# Refining a minibinder against a Bacillus DUF2507 protein

The target was a DUF2507 domain-containing protein from Bacillus.

Target sequence: MQRKRGIFVKTEKTLLLDELTVSAFAVELLRHDLLDEILGKEKDFILYCAGKRIADKYPLYSIEEMVQFFNSAGWGILQLEKEKNDELQFSLTGSLITFRLQQKATFQLEAGFLAAQIQRQKKLIAECHEQTNNRREKVTFTVRWDIKDSVENNL

Starting binder sequence: GMSRAEQLAQLARDVPRLGPDSGDRRFFEAMLRFAERHPNDDAPLREAIRAYRFYARRFERRR

This is the structural model for those sequences.
């Protein structure tokens, strides 16, 4: 089965989805209310792991593809803020993000997705730290990967 | 290496050192609860231990 390289690789099925819209309420009913009910107190960890699985289903090979995926998936406006030797820092903003922050929503699904995408691109083990800031109306994601020597020293 | 029980005990000792209302504590408490409910599946525990070690280095200097 051929994997798409981001959502800009259009198939007939994908084009049909681009033409359909739903309200933000419809999405949040499933993503927030339903998931709270079925995942309970394990929600944050399960969503982090699920985000990595979604990244495997939709592998992306650049930060630009990740930004475009976030826009098309309705996950918000993703922006790379800082790049260091072993770290990338992203911000996530948008009106839906502001609303979700007010509802104390988790962004661990996005964090797991970013970790897996950066791990694929760097070919090094990566994890993502999620930090919400309601006052600044943004989420900060810090993706770090292990340089071979650093991983061995910490294990 | 460390046994599953030893790994879980280490996490259980360290996670309460995070701030009581922090998102990090909520995440790791969810992780520990998930690992407890899946005692025969080591894959979720391996992922949890890796995430903890990344976060623990940052958390060890928390005030």
């Amino acid at each position: 089965m051929q994997r798409k390289r981001g959502i800009f690789v259009k198939t007939e099925k994908t084009l049909l989805l681009d033409e359909l819209t739903v309200s933000a309420f419809a999405v949040e009913l499933l993503r927030h209310d339903l998931l709270d009910e079925i995942l309970g107190k394990e929600k944050d960890f399960i969503l982090y792991c699920a985000g990595k699985r979604i990244a495997d289903k939709y592998p992306l090979y650049s930060i630009e593809e990740m930004v475009q995926f976030f826009n098309s998936a309705g996950w918000g406006i993703l922006q790379l803020e800082k790049e260091k030797n072993d770290e990338l820092q992203f911000s996530l903003t948008g009106s839906l993000i502001t609303f979700r922050l007010q509802q104390k929503a988790t962004f661990q699904l996005e964090a797991g997705f970013l970790a897996a995408q950066i791990q694929r691109q760097k070919k090094l083990i990566a994890e993502c730290h999620e930090q919400t800031n309601n006052r600044r109306e943004k989420v900060t994601f810090t993706v770090r990967w292990d340089i071979k020597d650093s991983v061995e020293n910490n294990l | 290496g460390m046994s599953r029980a030893e790994q879980l005990a280490q996490l259980a000792r360290d996670v309460p050192r995070l701030g009581p209302d922090s998102g990090d504590r909520r995440f790791f408490e969810a992780m520990l609860r998930f690992a407890e409910r899946h005692p025969n599946d080591d894959a979720p525990l391996r992922e949890a231990i890796r995430a903890y070690r990344f976060y623990a280095r940052r958390f060890e200097r928390r005030r």

All structures and binding effects below were predicted by computer, so they are plausible estimates rather than measurements.

## Helix 2 and the target's acidic helix

The first mutant, Arg26Phe, was expected to weaken the complex greatly. In the starting design, Arg26 on the binder's helix 2 lay against target Asp44 and formed a salt bridge with it. The mutant could not be placed reliably on the target, so its contacts were unknown. An uncharged aromatic ring was probably a poor replacement for a flexible, positive side chain beside a carboxylate.

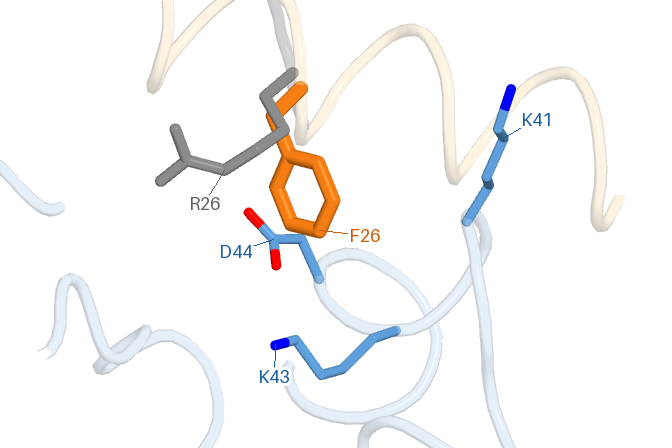
Arg26Phe overlaid on the earlier pose, with the old side chain in gray, the new one in orange and target Lys41, Lys43 and Asp44 in blue. These views use one predicted model apiece and draw its polar contacts as dashes; the text goes by what most predictions agree on, which may be fewer bonds.

In the Phe34Leu mutant, the binder's predicted hold on the target was weaker. Phe34, further along helix 2, had rested on target Glu42, Phe45 and Ile46. This mutant also lacked a trustworthy binding arrangement, but the smaller leucine may have covered that largely hydrophobic patch less well.

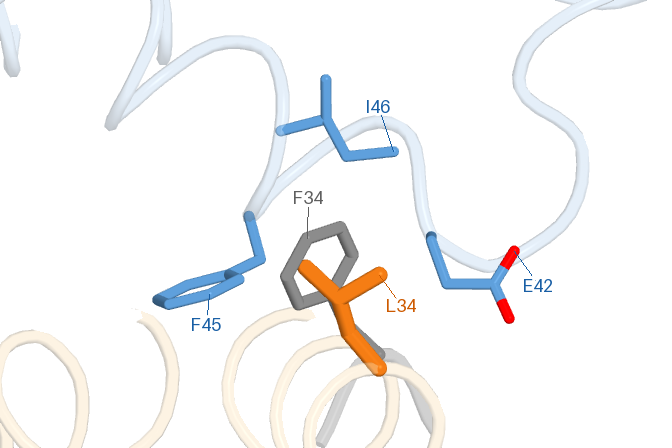
Phe34Leu beside target Glu42, Phe45 and Ile46.

Relative to the starting design, Arg37Thr made the modelled interaction neither clearly stronger nor weaker. Binder Arg37 had packed against target Glu42 and paired with its charge, whereas threonine offered it a hydrogen bond. A neutral polar contact apparently sufficed. The starting design remained the current lead.

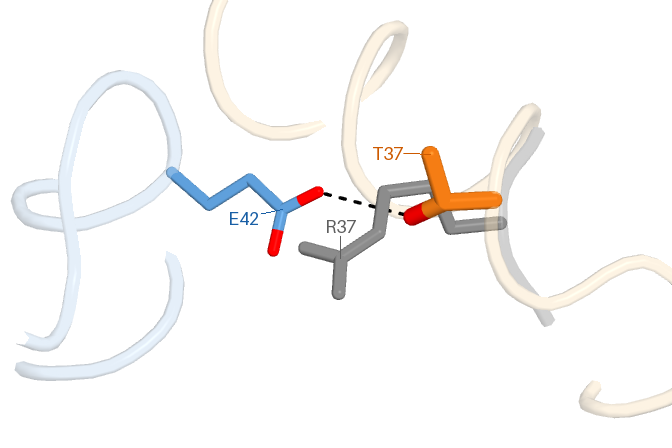
Arg37Thr beside target Glu42.

## Helices 2 and 3 across the target's helix and strands

The double mutant Ala30Ser and Tyr55Phe was predicted to enhance affinity. On helix 2, serine kept alanine's contact with target Glu42 and added a hydrogen bond to the backbone of target Phe45. On helix 3, Tyr55 had packed only against target His129, while Phe55 also reached target Glu127, Cys128, Thr142 and Arg144. The backbone of binder Phe54 gained a hydrogen bond to target Arg144 as well.

Removing the hydroxyl may have let the ring settle against the strands, although neither substitution was tested alone. Both were carried forward in the current lead.

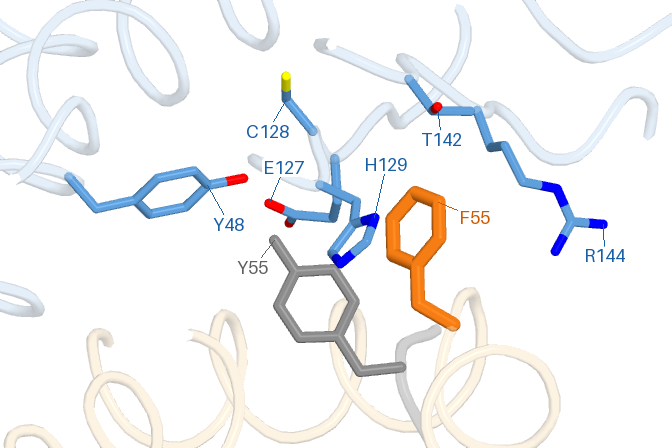
Tyr55Phe among target Tyr48, Glu127, Cys128, His129, Thr142 and Arg144.

Compared with the current lead, the Arg62Glu mutant ranked about equally for predicted binding and was not kept. Position 62 sat in the binder's C-terminal loop, where neither side chain touched the target consistently. This probably explained why even a charge reversal mattered so little.

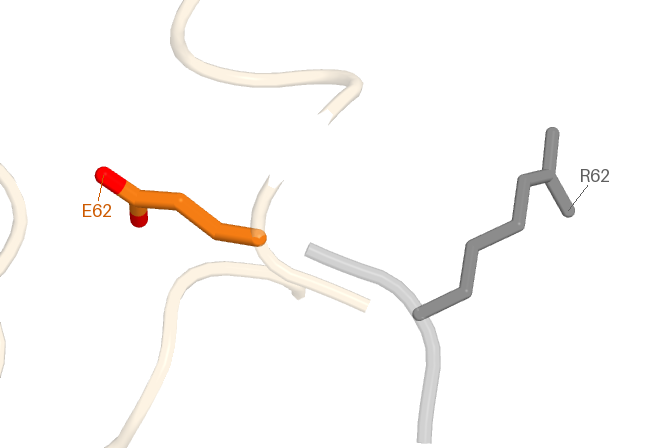
Arg62Glu, with the old binder overlaid on the new pose and no target residue near enough to draw.

Together, Glu47Arg and Phe55Ile were expected to weaken the complex, and the pair was set aside. Glu47 on helix 3 had formed a salt bridge with target Lys52, and arginine put a like charge there instead. Ile55 retained only target His129 from the ring's broad footprint, and the hydrogen bond between binder Phe54 and target Arg144 disappeared. Repulsion, poorer packing or both could have been responsible.

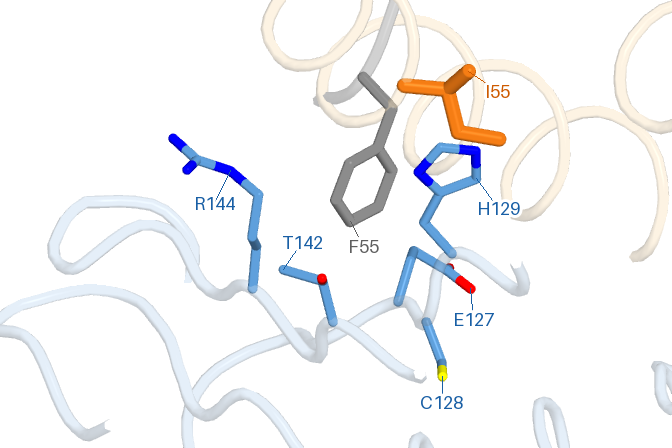
Phe55Ile among target Glu127, Cys128, His129, Thr142 and Arg144.

## Around target Asp44 and Phe45

With Ala48Gly, the binder's computed hold on the target was stronger, and this mutant became the current lead. Alanine and glycine alike only grazed target Phe45 from helix 3. The gains appeared elsewhere: binder His38 formed a hydrogen bond to target Glu42, binder Leu45 met target Phe45, and binder Glu47 made a salt bridge with target Arg53. Glycine usually destabilizes a helix, but here losing a methyl group may have allowed nearby residues to fit better.

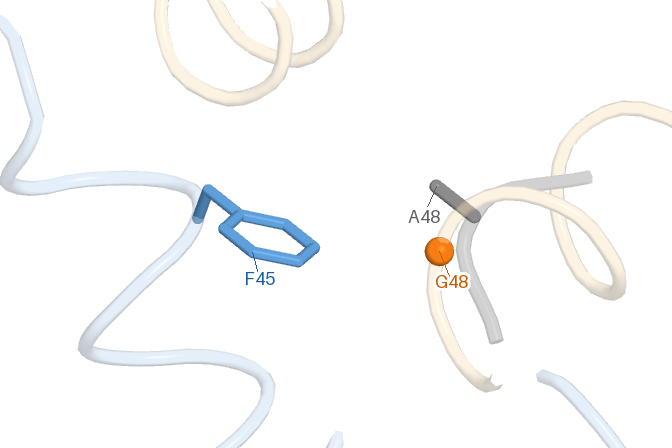
Ala48Gly beside target Phe45.

Relative to the current lead, Arg26Lys left the predicted interaction about as strong and was not adopted. Binder Lys26 still lay against target Asp44, but it lacked arginine's salt bridge to that residue and its hydrogen bond to the backbone of target Lys104. Taken with the phenylalanine result, this suggested that a flexible, positive side chain mattered more than those particular bonds.

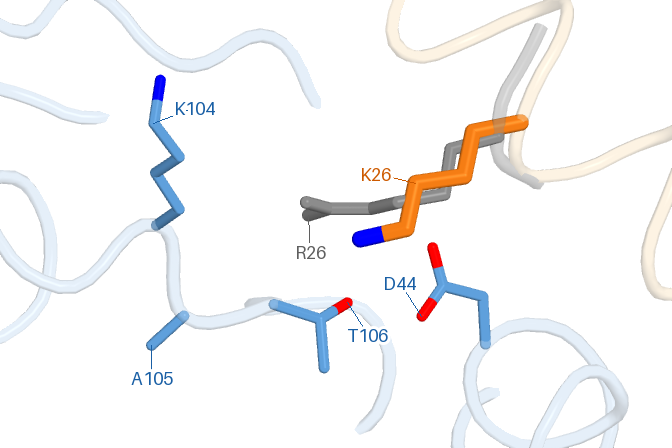
Arg26Lys near target Asp44, Lys104, Ala105 and Thr106.

The combination of Phe27Tyr and Phe55Ile was predicted to reduce affinity. Phe27 on helix 2 had contacted target Asp44, Phe45, Tyr48 and Gln108, of which tyrosine kept only the aromatic partners. Binder Ile55 gave up the packing across the strands and merely brushed target His129.

The binder also shifted, losing the contacts that had arrived with Gly48. New polar links joined binder Gly23, Arg26 and Ser30 to target Gln108, Glu130 and Lys41, respectively, but evidently did not compensate.

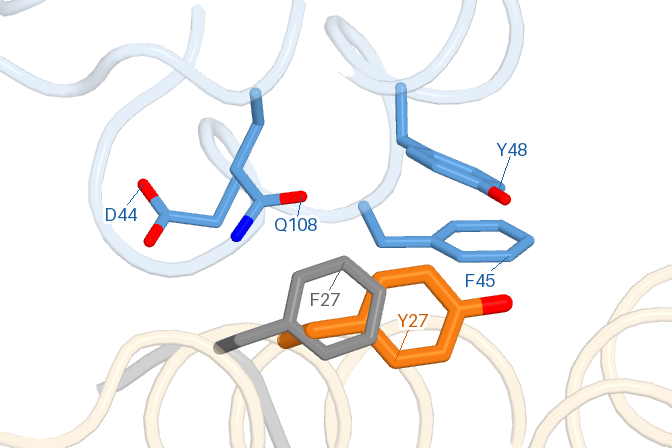
Phe27Tyr, from the mutant with Phe55Ile, among target Asp44, Phe45, Tyr48 and Gln108.

Benchmarked against the same lead, the mutant carrying Phe27Tyr and Arg37Glu ranked lower for predicted binding. Binder Tyr27 again kept only target Phe45 and Tyr48, with the same gains and losses elsewhere. Binder Glu37 scarcely reached target Glu42, and its negative charge could not sustain the former salt bridge.

The repeated pattern suggested that the tyrosine hydroxyl disturbed the seating of helix 2, although each mutant contained another plausible cause of the decline. Neither was kept.

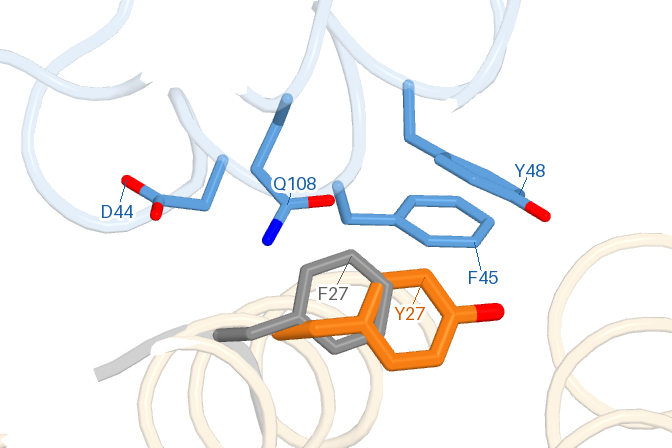
Phe27Tyr, from the mutant with Arg37Glu, among target Asp44, Phe45, Tyr48 and Gln108.

The single substitution Phe27Leu was expected to strengthen the complex greatly, and the mutant became the current lead. Leucine touched the same target residues as phenylalanine, but the binder moved. Its Ser30 gained hydrogen bonds to the backbone of target Lys41 and Glu42 and packed against target Phe45, while its Arg50 escaped the like charge of target Lys52. Packing was lost between binder Arg26 and target Asp44, and between binder Leu45 and target Phe45. The smaller hydrophobic side chain probably let helix 2 sit more snugly against the target's helix.

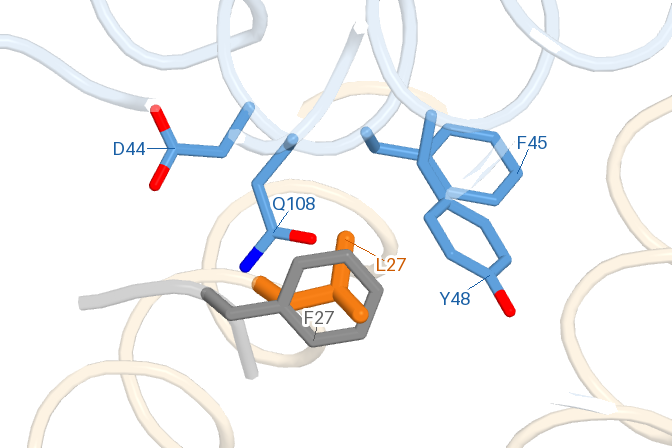
Phe27Leu among target Asp44, Phe45, Tyr48 and Gln108.

## The rim and outlying positions

In the mutant combining Ser3Thr and Ala43Glu, the binder's predicted hold was far weaker, and the current lead stood. Neither position, in the N-terminal loop and helix 3 respectively, made a lasting target contact before or after. Elsewhere, binder Leu27, Glu47 and Phe54 lost contacts with target Asp44, Lys52 and Ile125, respectively, while binder Gly23, Arg26 and Ala51 gained others. The contacts did not explain so large an effect.

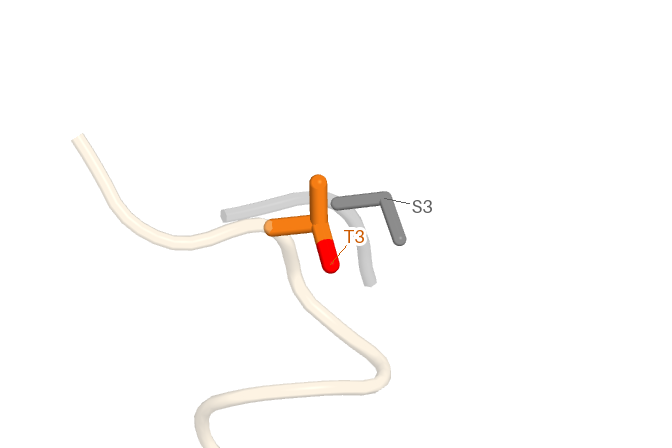
Ser3Thr, with no target residue near enough to draw.

Relative to the current lead, Arg33Ala made the modelled interaction much weaker and was discarded. Both side chains touched target Lys41 from helix 2, so the local contacts revealed little. Among more distant changes, binder Arg50 returned to the vicinity of target Lys52, and binder Phe54, Phe55 and Arg58 lost contacts with target Ala126, Tyr48 and Trp145, respectively. The long, positive arginine may have helped orient the whole binder near the target's acidic helix.

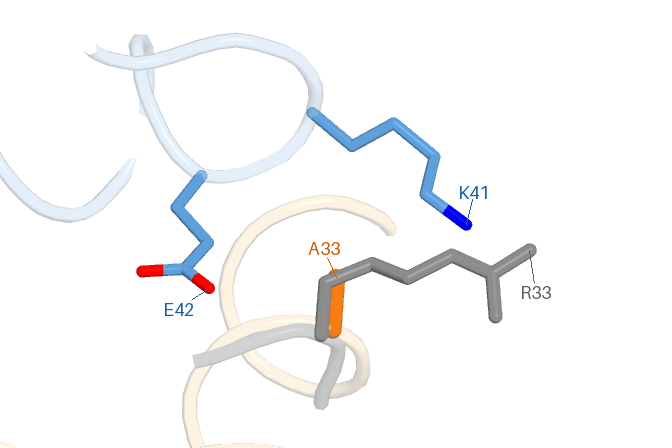
Arg33Ala beside target Lys41 and Glu42.

## The binding face of helix 3

Arg58Ile was predicted to be roughly neutral for affinity and was not retained. Binder Arg58 had formed salt bridges with target Asp86 and Asp146 and a hydrogen bond to the backbone of target Trp145, but it also lay near the positive target Arg144. Isoleucine kept only the packing and backbone hydrogen bond with Arg144. Relief of repulsion may have offset the lost attractions.

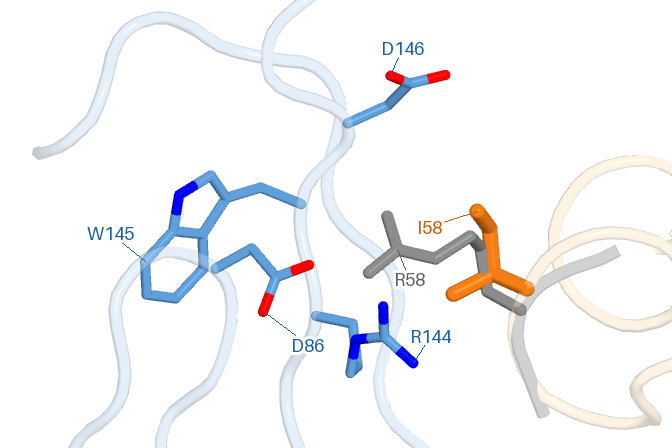
Arg58Ile among target Asp86, Arg144, Trp145 and Asp146.

Compared with the current lead, the mutant bearing Pro44Thr and Ala51Ile ranked higher for predicted binding and took its place. Binder Thr44 rested on target Phe45, as proline had. Binder Ala51 had hardly reached target Glu127, whereas isoleucine packed against both that residue and target Tyr48.

On helix 2, the Gly23 backbone gained hydrogen bonds to target Gln108 and Glu130, and Arg26 gained a salt bridge to the latter, although binder Leu27 and Phe55 lost some packing. Isoleucine plausibly filled a gap, and replacing proline may have adjusted helix 3, but their contributions could not be separated.

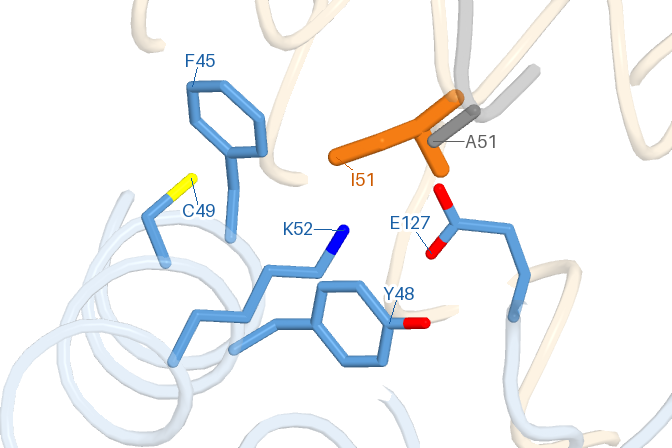
Ala51Ile among target Phe45, Tyr48, Cys49, Lys52 and Glu127.

Leu8Val together with Arg58Ile was expected to weaken the complex, so neither was carried forward. Position 8 on helix 1 had no persistent target contact with either side chain. Binder Arg58 now packed against target Arg144 without its earlier salt bridges. Isoleucine kept that packing, added a backbone hydrogen bond there and touched target Asp146. Despite some new packing elsewhere, binder Gly23 lost its bond to target Glu130, and binder Phe34 parted from target Glu42.

Because Arg58Ile alone had been neutral, valine may have disturbed the binder's own fold. That earlier comparison used a different lead, however, so the inference remained uncertain.

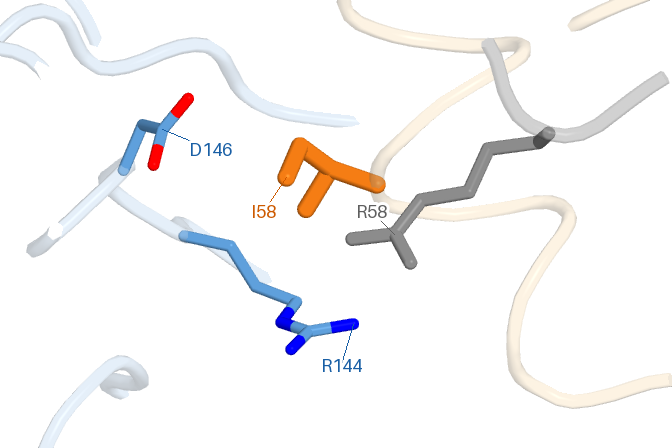
Arg58Ile beside target Arg144 and Asp146, with the old binder overlaid on the new pose.

## The interface as a whole

The best design carried Phe27Leu, Ala30Ser, Pro44Thr, Ala48Gly, Ala51Ile and Tyr55Phe. Its predicted binding was far better than that of the starting design, and its interface was modelled with confidence.

Final binder sequence: GMSRAEQLAQLARDVPRLGPDSGDRRLFESMLRFAERHPNDDATLREGIRIYRFFARRFERRR

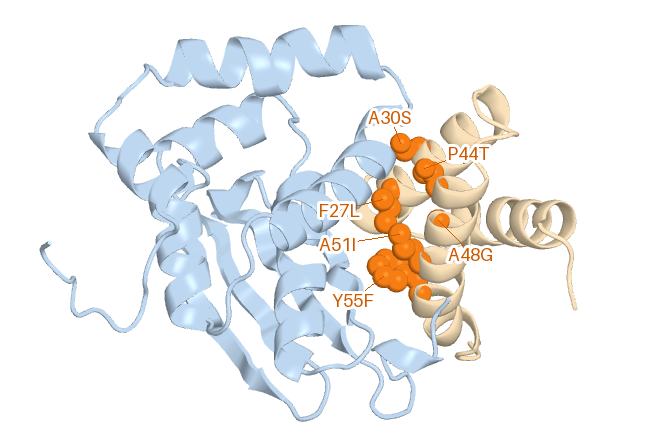
The final complex, with the target in pale blue, the binder in pale orange and side chains that differ from the start as orange spheres.

The predictions favored a closely fitted hydrophobic center around target Phe45 and Tyr48, with leucine at binder position 27, phenylalanine at 34 and glycine at 48. They also favored binder Ser30 against the target's helical backbone, Thr44 on target Phe45, Ile51 between helix and strand, and Phe55 beside Phe54 on the strands, although these substitutions were introduced only in pairs.

Around that center, the predictions preferred a positive side chain at binder position 26, near target Asp44, and arginine over alanine at 33. Position 37 accepted arginine or threonine opposite target Glu42, and positions 58 and 62 each tolerated the single substitution tried. The clearest things to avoid were phenylalanine at 26, alanine at 33 and leucine at 34. Tyrosine at 27, isoleucine at 55 and charge reversals facing target Glu42 or Lys52 were disfavored only as parts of double mutants, and even substitutions away from the interface could carry a large predicted cost.